The target is a DUF1643 domain-containing protein from Synechococcales, and the binder is an 82-residue minibinder.

Target sequence: MGKARFSGCGLYRWWLLRRWDAALPPLLFIGLNPSMADGRRDDPTLRRLVGLARGWGFGSLEVLNLYSRISASPSLLRRVDDPVGAPNDHWLRRRLALQPQAVVWAGWGAGGGLDAGRLAQLAPLLRTRRLHAVGVTASGDPRHPLYVPATAVLQRWSWRDPLALGHPGQT

Starting binder sequence: DEDEDEDEDEDEAENSDYSPGERAQQKATRQRLAAVMDAYVRSGRPSQRYDRLMAQFYLAHAQEDDAAADRVLRQLEREFGR

In silico complex, binder last:
Amino acid sequence: MGKARFSGCGLYRWWLLRRWDAALPPLLFIGLNPSMADGRRDDPTLRRLVGLARGWGFGSLEVLNLYSRISASPSLLRRVDDPVGAPNDHWLRRRLALQPQAVVWAGWGAGGGLDAGRLAQLAPLLRTRRLHAVGVTASGDPRHPLYVPATAVLQRWSWRDPLALGHPGQT
Amino acid sequence: DEDEDEDEDEDEAENSDYSPGERAQQKATRQRLAAVMDAYVRSGRPSQRYDRLMAQFYLAHAQEDDAAADRVLRQLEREFGR
């Protein structure tokens, strides 16, 4: 079963659901942004996320993002006037609140979530949960799952406040 | 993107909430869990019991209930580890 929620203009995706076993718990994933293949059956990133989540014993996957703007790359995302999209923080808060016991999987990749100001904005929300990742990049960011082996495991990931660590503040 | 997943003998988690001793235990736990997953994949036999135990492990791990997580990991090792 699959669902997704897009903006009326079609340029933003706030939430995506895939469910395959209602008897097993949900997994919440937080990525950087939705891809151009976004939610299609042949979306290779989504197939990878679902495959890992099934192997870890979860029955559904919810996909949320730091930025809701659909984009082909982080460099193109940096050029968008409003990469976050106004409803995105509401979707993040709502899904985390509705799933208070769910494991939260972060995978936005290197670069501090595109900009340190965005991570600082989300820190009060995200620090209420123990985040997990499939790996940690050299910069301390949660690794994007596209390139990990099928036997990768989730590990606890320590939130690193970019502003507290001296990263440039942005907003 | 930067790729650090092949550093099995290294973890660069600077400014971690965890002490060096806690990080060593977390690395050992990851190694044990990966070994169980490898054995399960080699068996080629899907098991709802395995799926439930894996989910229980991660739920306890997320709540930082290390005693419960270890009990579940030991059960996974007994039933699915080879």
């Amino acid at each position: 079963m699959g669902k997704a929620r897009f903006s009326g203009c079609g340029l933003y995706r706030w939430w995506l659901l895939r469910r395959w076993d209602a008897a097993l718990p949900p997994l919440l994933f937080i990525g950087l942004n939705p891809s151009m293949a976004d939610g299609r059956r042949d979306d290779p990133t989504l197939r990878r996320l679902v495959g890992l989540a099934r192997g870890w014993g979860f029955g559904s996957l919810e996909v949320l993002n730091l930025y809701s703007r659909i984009s082909a790359s982080p460099s193109l995302l940096r050029r968008v006037d409003d990469p976050v999209g106004a409803p995105n923080d509401h979707w993040l808060r709502r899904r985390l609140a509705l799933q208070p016991q769910a494991v939260v999987w972060a995978g936005w990749g290197a670069g501090g979530g595109l900009d340190a100001g965005r991570l600082a904005q989300l820190a009060p929300l995200l620090r209420t949960r123990r985040l997990h990742a499939v790996g940690v990049t050299a910069s301390g960011d949660p690794r994007h799952p596209l390139y990990v082996p099928a036997t990768a495991v989730l590990q606890r990931w320590s939130w690193r406040d970019p502003l507290a660590l001296g990263h440039p503040g942005q907003t | 993107d930067e790729d650090e997943d092949e550093d099995e003998d290294e973890d660069e988690a600077e400014n971690s909430d965890y002490s060096p001793g806690e990080r060593a235990q977390q690395k050992a736990t990851r190694q044990r869990l990966a070994a169980v997953m490898d054995a399960y994949v080699r068996s080629g036999r899907p098991s709802q019991r395995y799926d439930r135990l894996m989910a229980q492990f991660y739920l306890a791990h997320a709540q930082e209930d290390d005693a419960a997580a270890d009990r579940v990991l030991r059960q996974l090792e007994r039933e699915f580890g080879r």

Nothing here was tested at the bench: all structures and effects on binding are computed predictions.

## Trial 1: positions 18 and 37

Two binder residues change: Y to E at position 18, in a loop, and M to W at position 37, in helix 1. The starting design, which serves as the current lead, has no reliable placement on the target, so neither old residue has known contacts. The pair underperforms in silico. The variant also lacks a dependable pose, leaving the cause unclear.

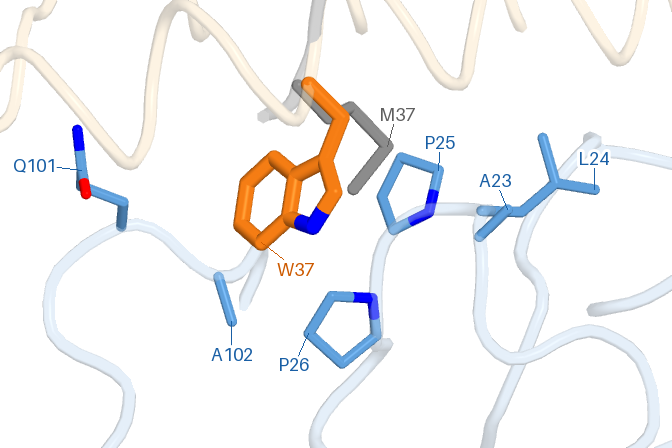
M to W at position 37 near target L24, P25 and Q101, with the old binder overlaid on the new pose; old side chains are gray, new ones orange and target residues blue. In every panel, a dashed line is a polar contact in that particular model; the text follows the consensus of the predictions, so the two can differ.

## Trial 2: positions 4 and 26

This trial puts E to V at position 4, in the binder's acidic N-terminal tail, together with Q to K at position 26, in helix 1. Neither old residue has an established partner. The combination is predicted to be harmful. It makes the binder less negative, but no trustworthy interface emerges to explain the result.

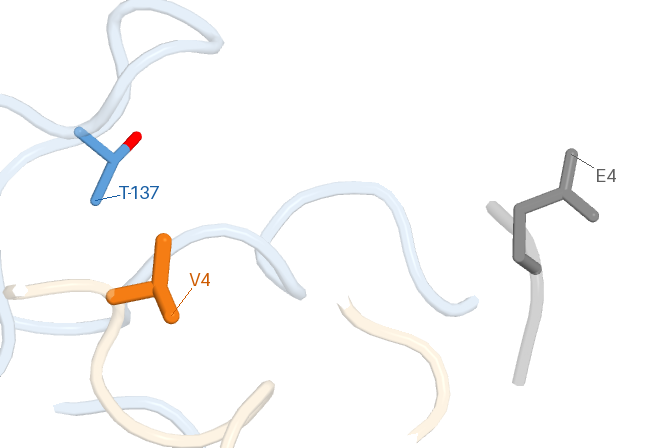
E to V at position 4, with target T137.

## Trial 3: position 14

The replacement is E to Y at position 14, a loop site with no assignable contacts. It is predicted to be harmless, with no real gain, and the current lead stays. An aromatic ring here is not enough to settle the binder on the target.

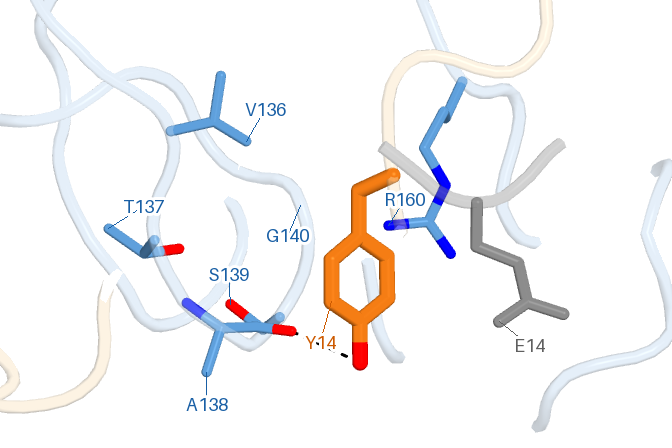
E to Y at position 14, with target V136 to G140 and R160.

## Trial 4: positions 3 and 5

Two tail residues without known partners lose their charge: D to A at position 3 and D to N at position 5. In silico, the variant performs about as well as the current lead, which is kept. Its placement remains uncertain.

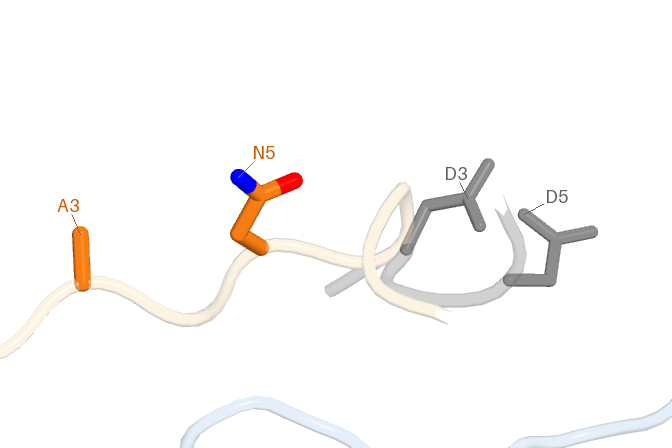
D to A at position 3 and D to N at position 5, with no target residue close enough to draw.

## Trial 5: positions 37 and 61

Each main helix takes one replacement: M to N at position 37 and H to W at position 61. What the old residues touch is unresolved. This design underperforms in silico and still has no credible pose. Asparagine is a weaker helix former than methionine and tryptophan is bulky, so either could be responsible.

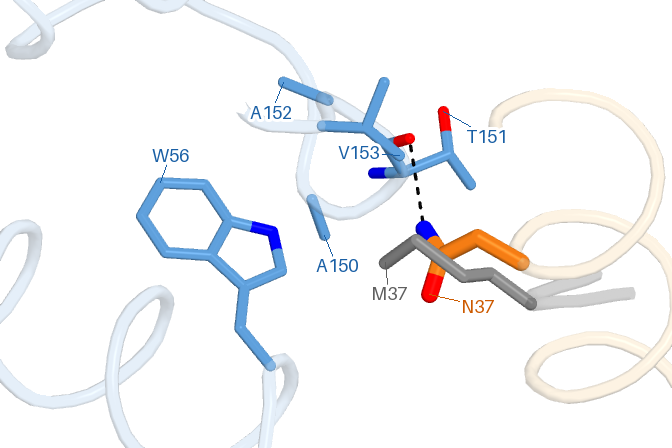
M to N at position 37, with target W56 and A150 to V153.

## Trial 6: positions 33 and 65

Next come L to Q at position 33, in helix 1, and D to H at position 65, in the loop after helix 2. Neither starting residue has defined contacts. The prediction is that the pair is harmful. Losing a nonpolar helix residue may cost some packing, but the pose is too uncertain to tell.

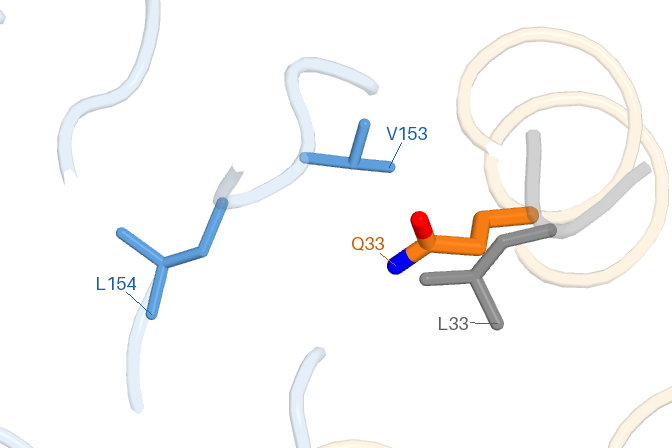
L to Q at position 33, with target V153 and L154.

## Trial 7: positions 26 and 38

Both replacements lie in helix 1: Q to Y at position 26 and D to N at position 38, again at sites without known partners. The current lead outperforms this variant in silico. No reliable contacts appear, and the two effects cannot be separated.

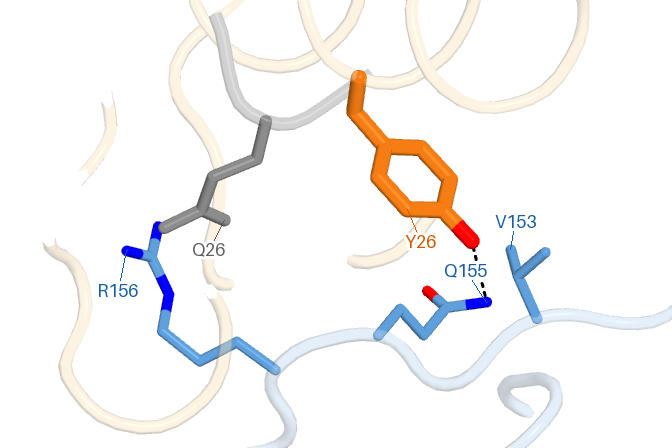
Q to Y at position 26, with target V153, Q155 and R156.

## Trial 8: position 55

The single change is A to M at position 55, in helix 2, where the alanine's contacts are undetermined. It is predicted to be harmful. The longer side chain may need more room than is available, although the unsettled pose makes this a guess.

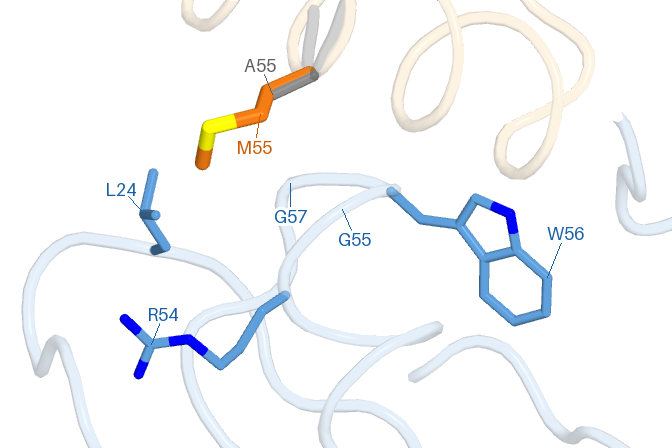
A to M at position 55, with target L24 and R54 to G57.

## Trial 9: positions 4 and 18

Two loop residues with no established contacts change: E to I at position 4 and Y to N at position 18. The result underperforms in silico, with no convincing pose. As in trial 1, Y18 is lost alongside another replacement, which hints at a role for it without proving one.

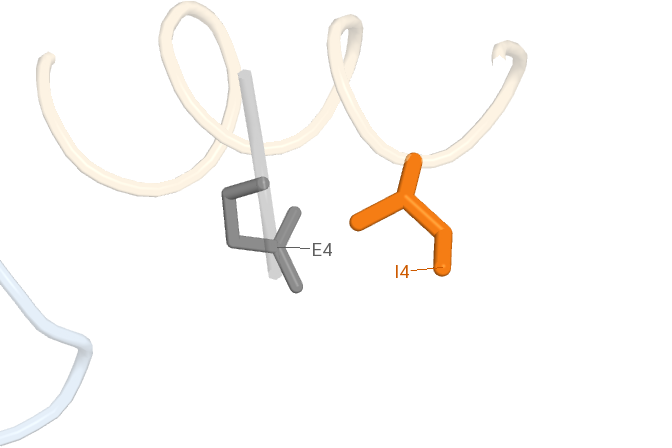
E to I at position 4, with no target residue close enough to draw.

## Trial 10: positions 4 and 50

Here E to N at position 4 accompanies Y to F at position 50, in helix 2. Neither old side chain has an identifiable partner. Removing the charge and the hydroxyl together is predicted to be harmful. The binder still cannot be placed reliably, so contacts offer no explanation.

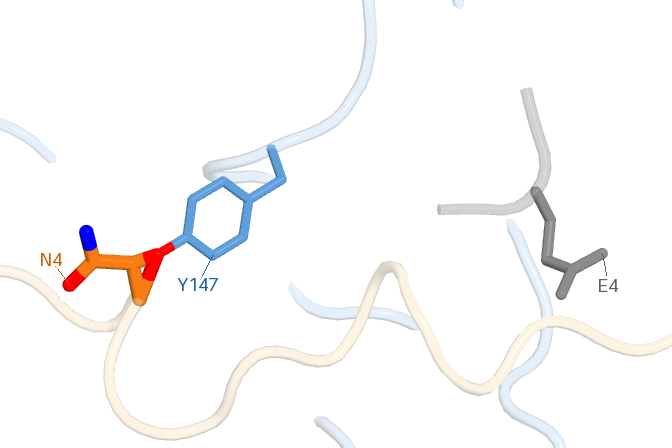
E to N at position 4, with target Y147.

## Trial 11: positions 37 and 38

Neighbors in helix 1 change together: M to R at position 37 and D to H at position 38. Neither has known contacts beforehand. The variant outperforms the current lead by a wide margin in silico and takes its place, carrying both replacements forward.

The binder now has a well-defined pose. Its R37 hydrogen-bonds to the backbone of target G55 and A150 and lies against target G55, T151 and V153, while its H38 rests on target T151. Arginine combines a long stem for packing with a tip that can donate hydrogen bonds to separate backbone carbonyls. Methionine cannot do this, and the tryptophan and asparagine tried earlier lack that combination of reach and donors. R37 is therefore a plausible anchor, though this trial cannot divide the credit.

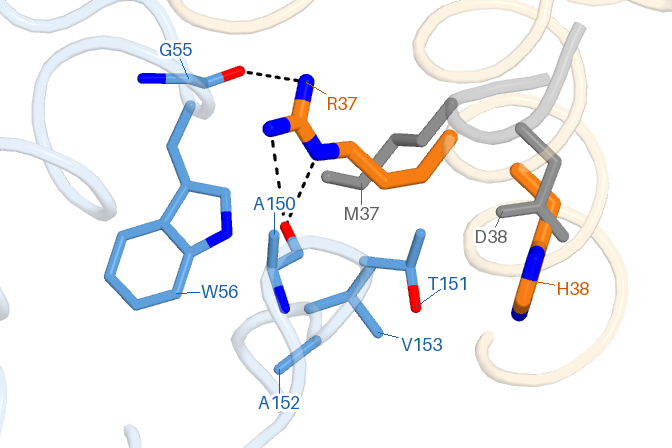
M to R at position 37 and D to H at position 38, with target G55, W56 and A150 to V153.

## Trial 12: positions 4 and 18

The replacements are E to L at position 4 and Y to F at position 18. Binder E4 has no lasting contact, whereas Y18 lies against target R130 and hydrogen-bonds to it. The pair is predicted to be very harmful, and the current lead stands.

The pose shifts: L4 meets target H144, F18 moves to target W157 and S158, and binder D17 loses its salt bridge to target R130. The tyrosine hydroxyl may help hold this loop at R130, consistent with the earlier setbacks involving E18 and N18. However, the new leucine could also favor a different placement.

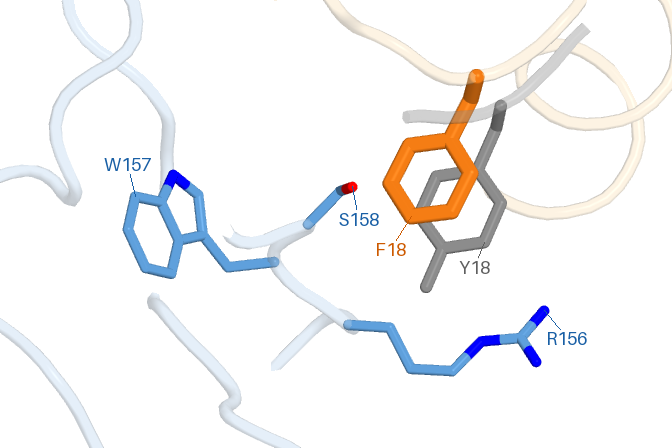
Y to F at position 18, with target R156, W157 and S158.

## Trial 13: position 55

This trial makes one replacement, A to G at position 55, where the binder's alanine sits against target P25. It is predicted to be very helpful, and the variant becomes the current lead.

Binder G55 only grazes target P25, W56 and G57, and elsewhere binder N15 gains a hydrogen bond to target S158. Glycine usually destabilizes a helix, so the benefit probably comes from fit: removing the methyl group may let helix 2 seat more comfortably. That reading agrees with the poor showing of the larger methionine in trial 8.

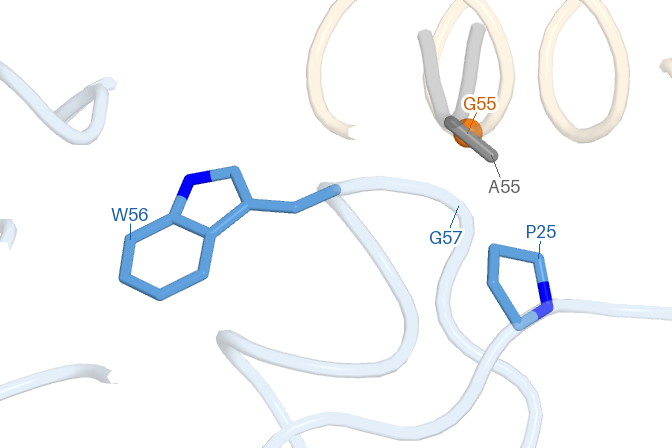
A to G at position 55, with target P25, W56 and G57.

## Trial 14: positions 51 and 61

Helix 2 receives D to K at position 51 and H to D at position 61. Binder D51 touches target L24, while H61 hydrogen-bonds to target H132 and R156, including a backbone bond, and packs against R156. The new design outperforms the current lead in silico, and both replacements are kept.

D61 retains a hydrogen bond to H132 and the packing on R156, but trades the hydrogen bonds to R156 for a salt bridge. K51 touches target L24 and G57, although it also sits near the like-charged target R54. Elsewhere, binder E64 gains packing and a salt bridge with R156, binder Q48 hydrogen-bonds to target D21, and binder A34 loses contact with target V153. Charge pairing around R156, which the tryptophan of trial 5 could not supply, is a likely reason for the gain, but neither replacement is tested alone.

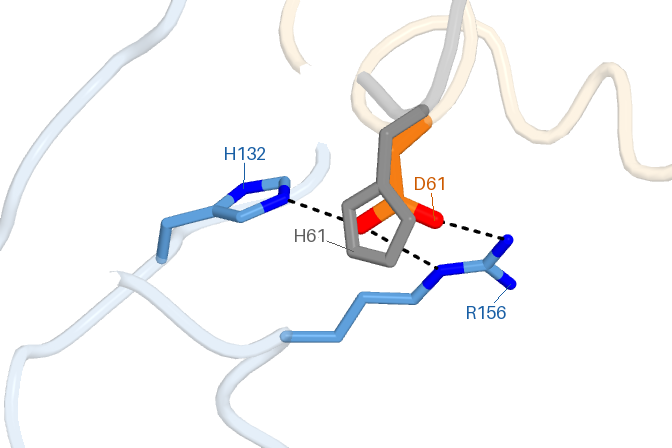
H to D at position 61, with target H132 and R156.

## Trial 15: position 26

The replacement is Q to H at position 26, where the binder's glutamine just brushes target R156. It is predicted to be harmless but brings no clear advance, so Q26 stays. H26 packs against R156 and hydrogen-bonds to it, and binder A34 regains contact with target V153. Perhaps R156, already paired with acidic side chains, benefits little from another partner.

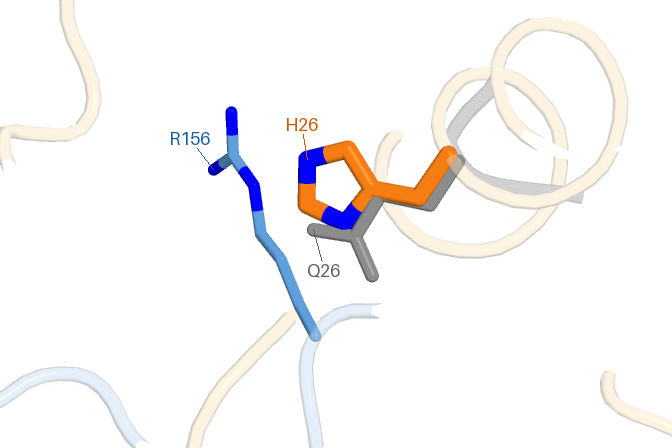
Q to H at position 26, with target R156.

## Trial 16: position 4

In the tail, the change is E to A at position 4. The glutamate makes only glancing contact with target R143. The variant performs about level with the current lead in silico and is not adopted. A4 has no persistent partner, suggesting that the glutamate contributes little here. The earlier setbacks involving this position all included a second replacement.

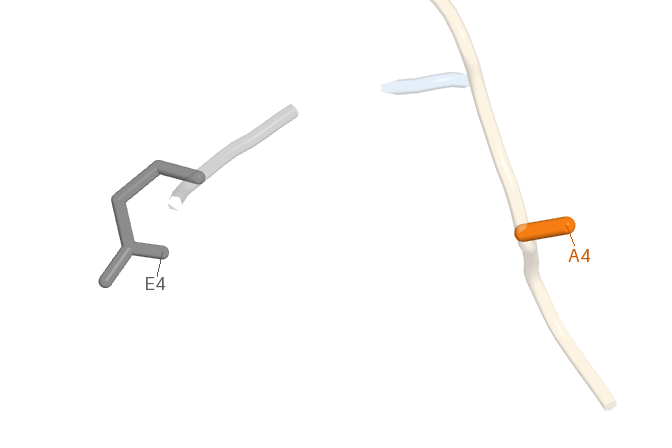
E to A at position 4, with no target residue close enough to draw.

## Trial 17: positions 10 and 38

This trial combines E to H at position 10 with H to N at position 38. Binder E10 has no consistent contact, and H38 rests on target T151. The pair is predicted to be harmless, without improving on the current lead, which is retained.

H10 skims target V136 and T137, N38 keeps the contact with T151, and binder A34 again meets target V153. Position 38 apparently does not require histidine. This points toward R37 as the more distinctive part of trial 11, although removing the negative charge of D38 may also matter.

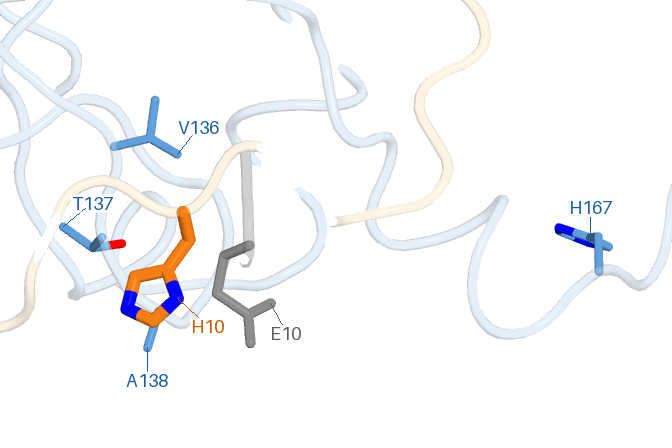
E to H at position 10, with target V136, T137, A138 and H167.

## What the predictions favor

The best design comes from trial 14. It carries R37, H38, K51, G55 and D61, has a confidently modelled interface, and far outperforms the starting design in silico.

Final binder sequence: DEDEDEDEDEDEAENSDYSPGERAQQKATRQRLAAVRHAYVRSGRPSQRYKRLMGQFYLADAQEDDAAADRVLRQLEREFGR

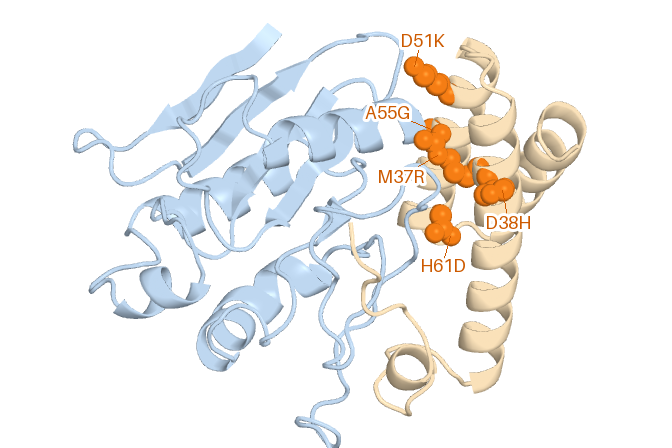
The final complex, with the target pale blue, the binder pale orange and the side chains that differ from the start as orange spheres.

On binder helix 1, the predictions favor a long hydrogen-bond donor at position 37, where arginine reaches the backbone of target G55 and A150. Around it, L33 packs on target V153, V41 and H38 cover target T151, and R30 hydrogen-bonds to target Q155. Asparagine appears to serve about as well at position 38.

On helix 2, they favor glycine at position 55, facing target P25, amid nonpolar packing. Binder M54 meets target W56, L59 meets P25, and A62 meets V103. Binder Y58 lies against target W56, F58 and L154 and hydrogen-bonds to the L154 backbone. These surrounding contacts are modelled but not tested by replacement.

The target's arginines are matched by acidic partners: binder D61, E64 and D66 pair with R156, and binder D17 and E64 pair with R130, which also holds Y18. Lysine at position 51 is accommodated near target R54, but its own value is unknown.

The predictions argue against bulk at position 55 and, less conclusively, against giving up the tyrosine at position 18. They offer no reward for the replacements tried in the acidic tail, or for simply adding contacts at position 26.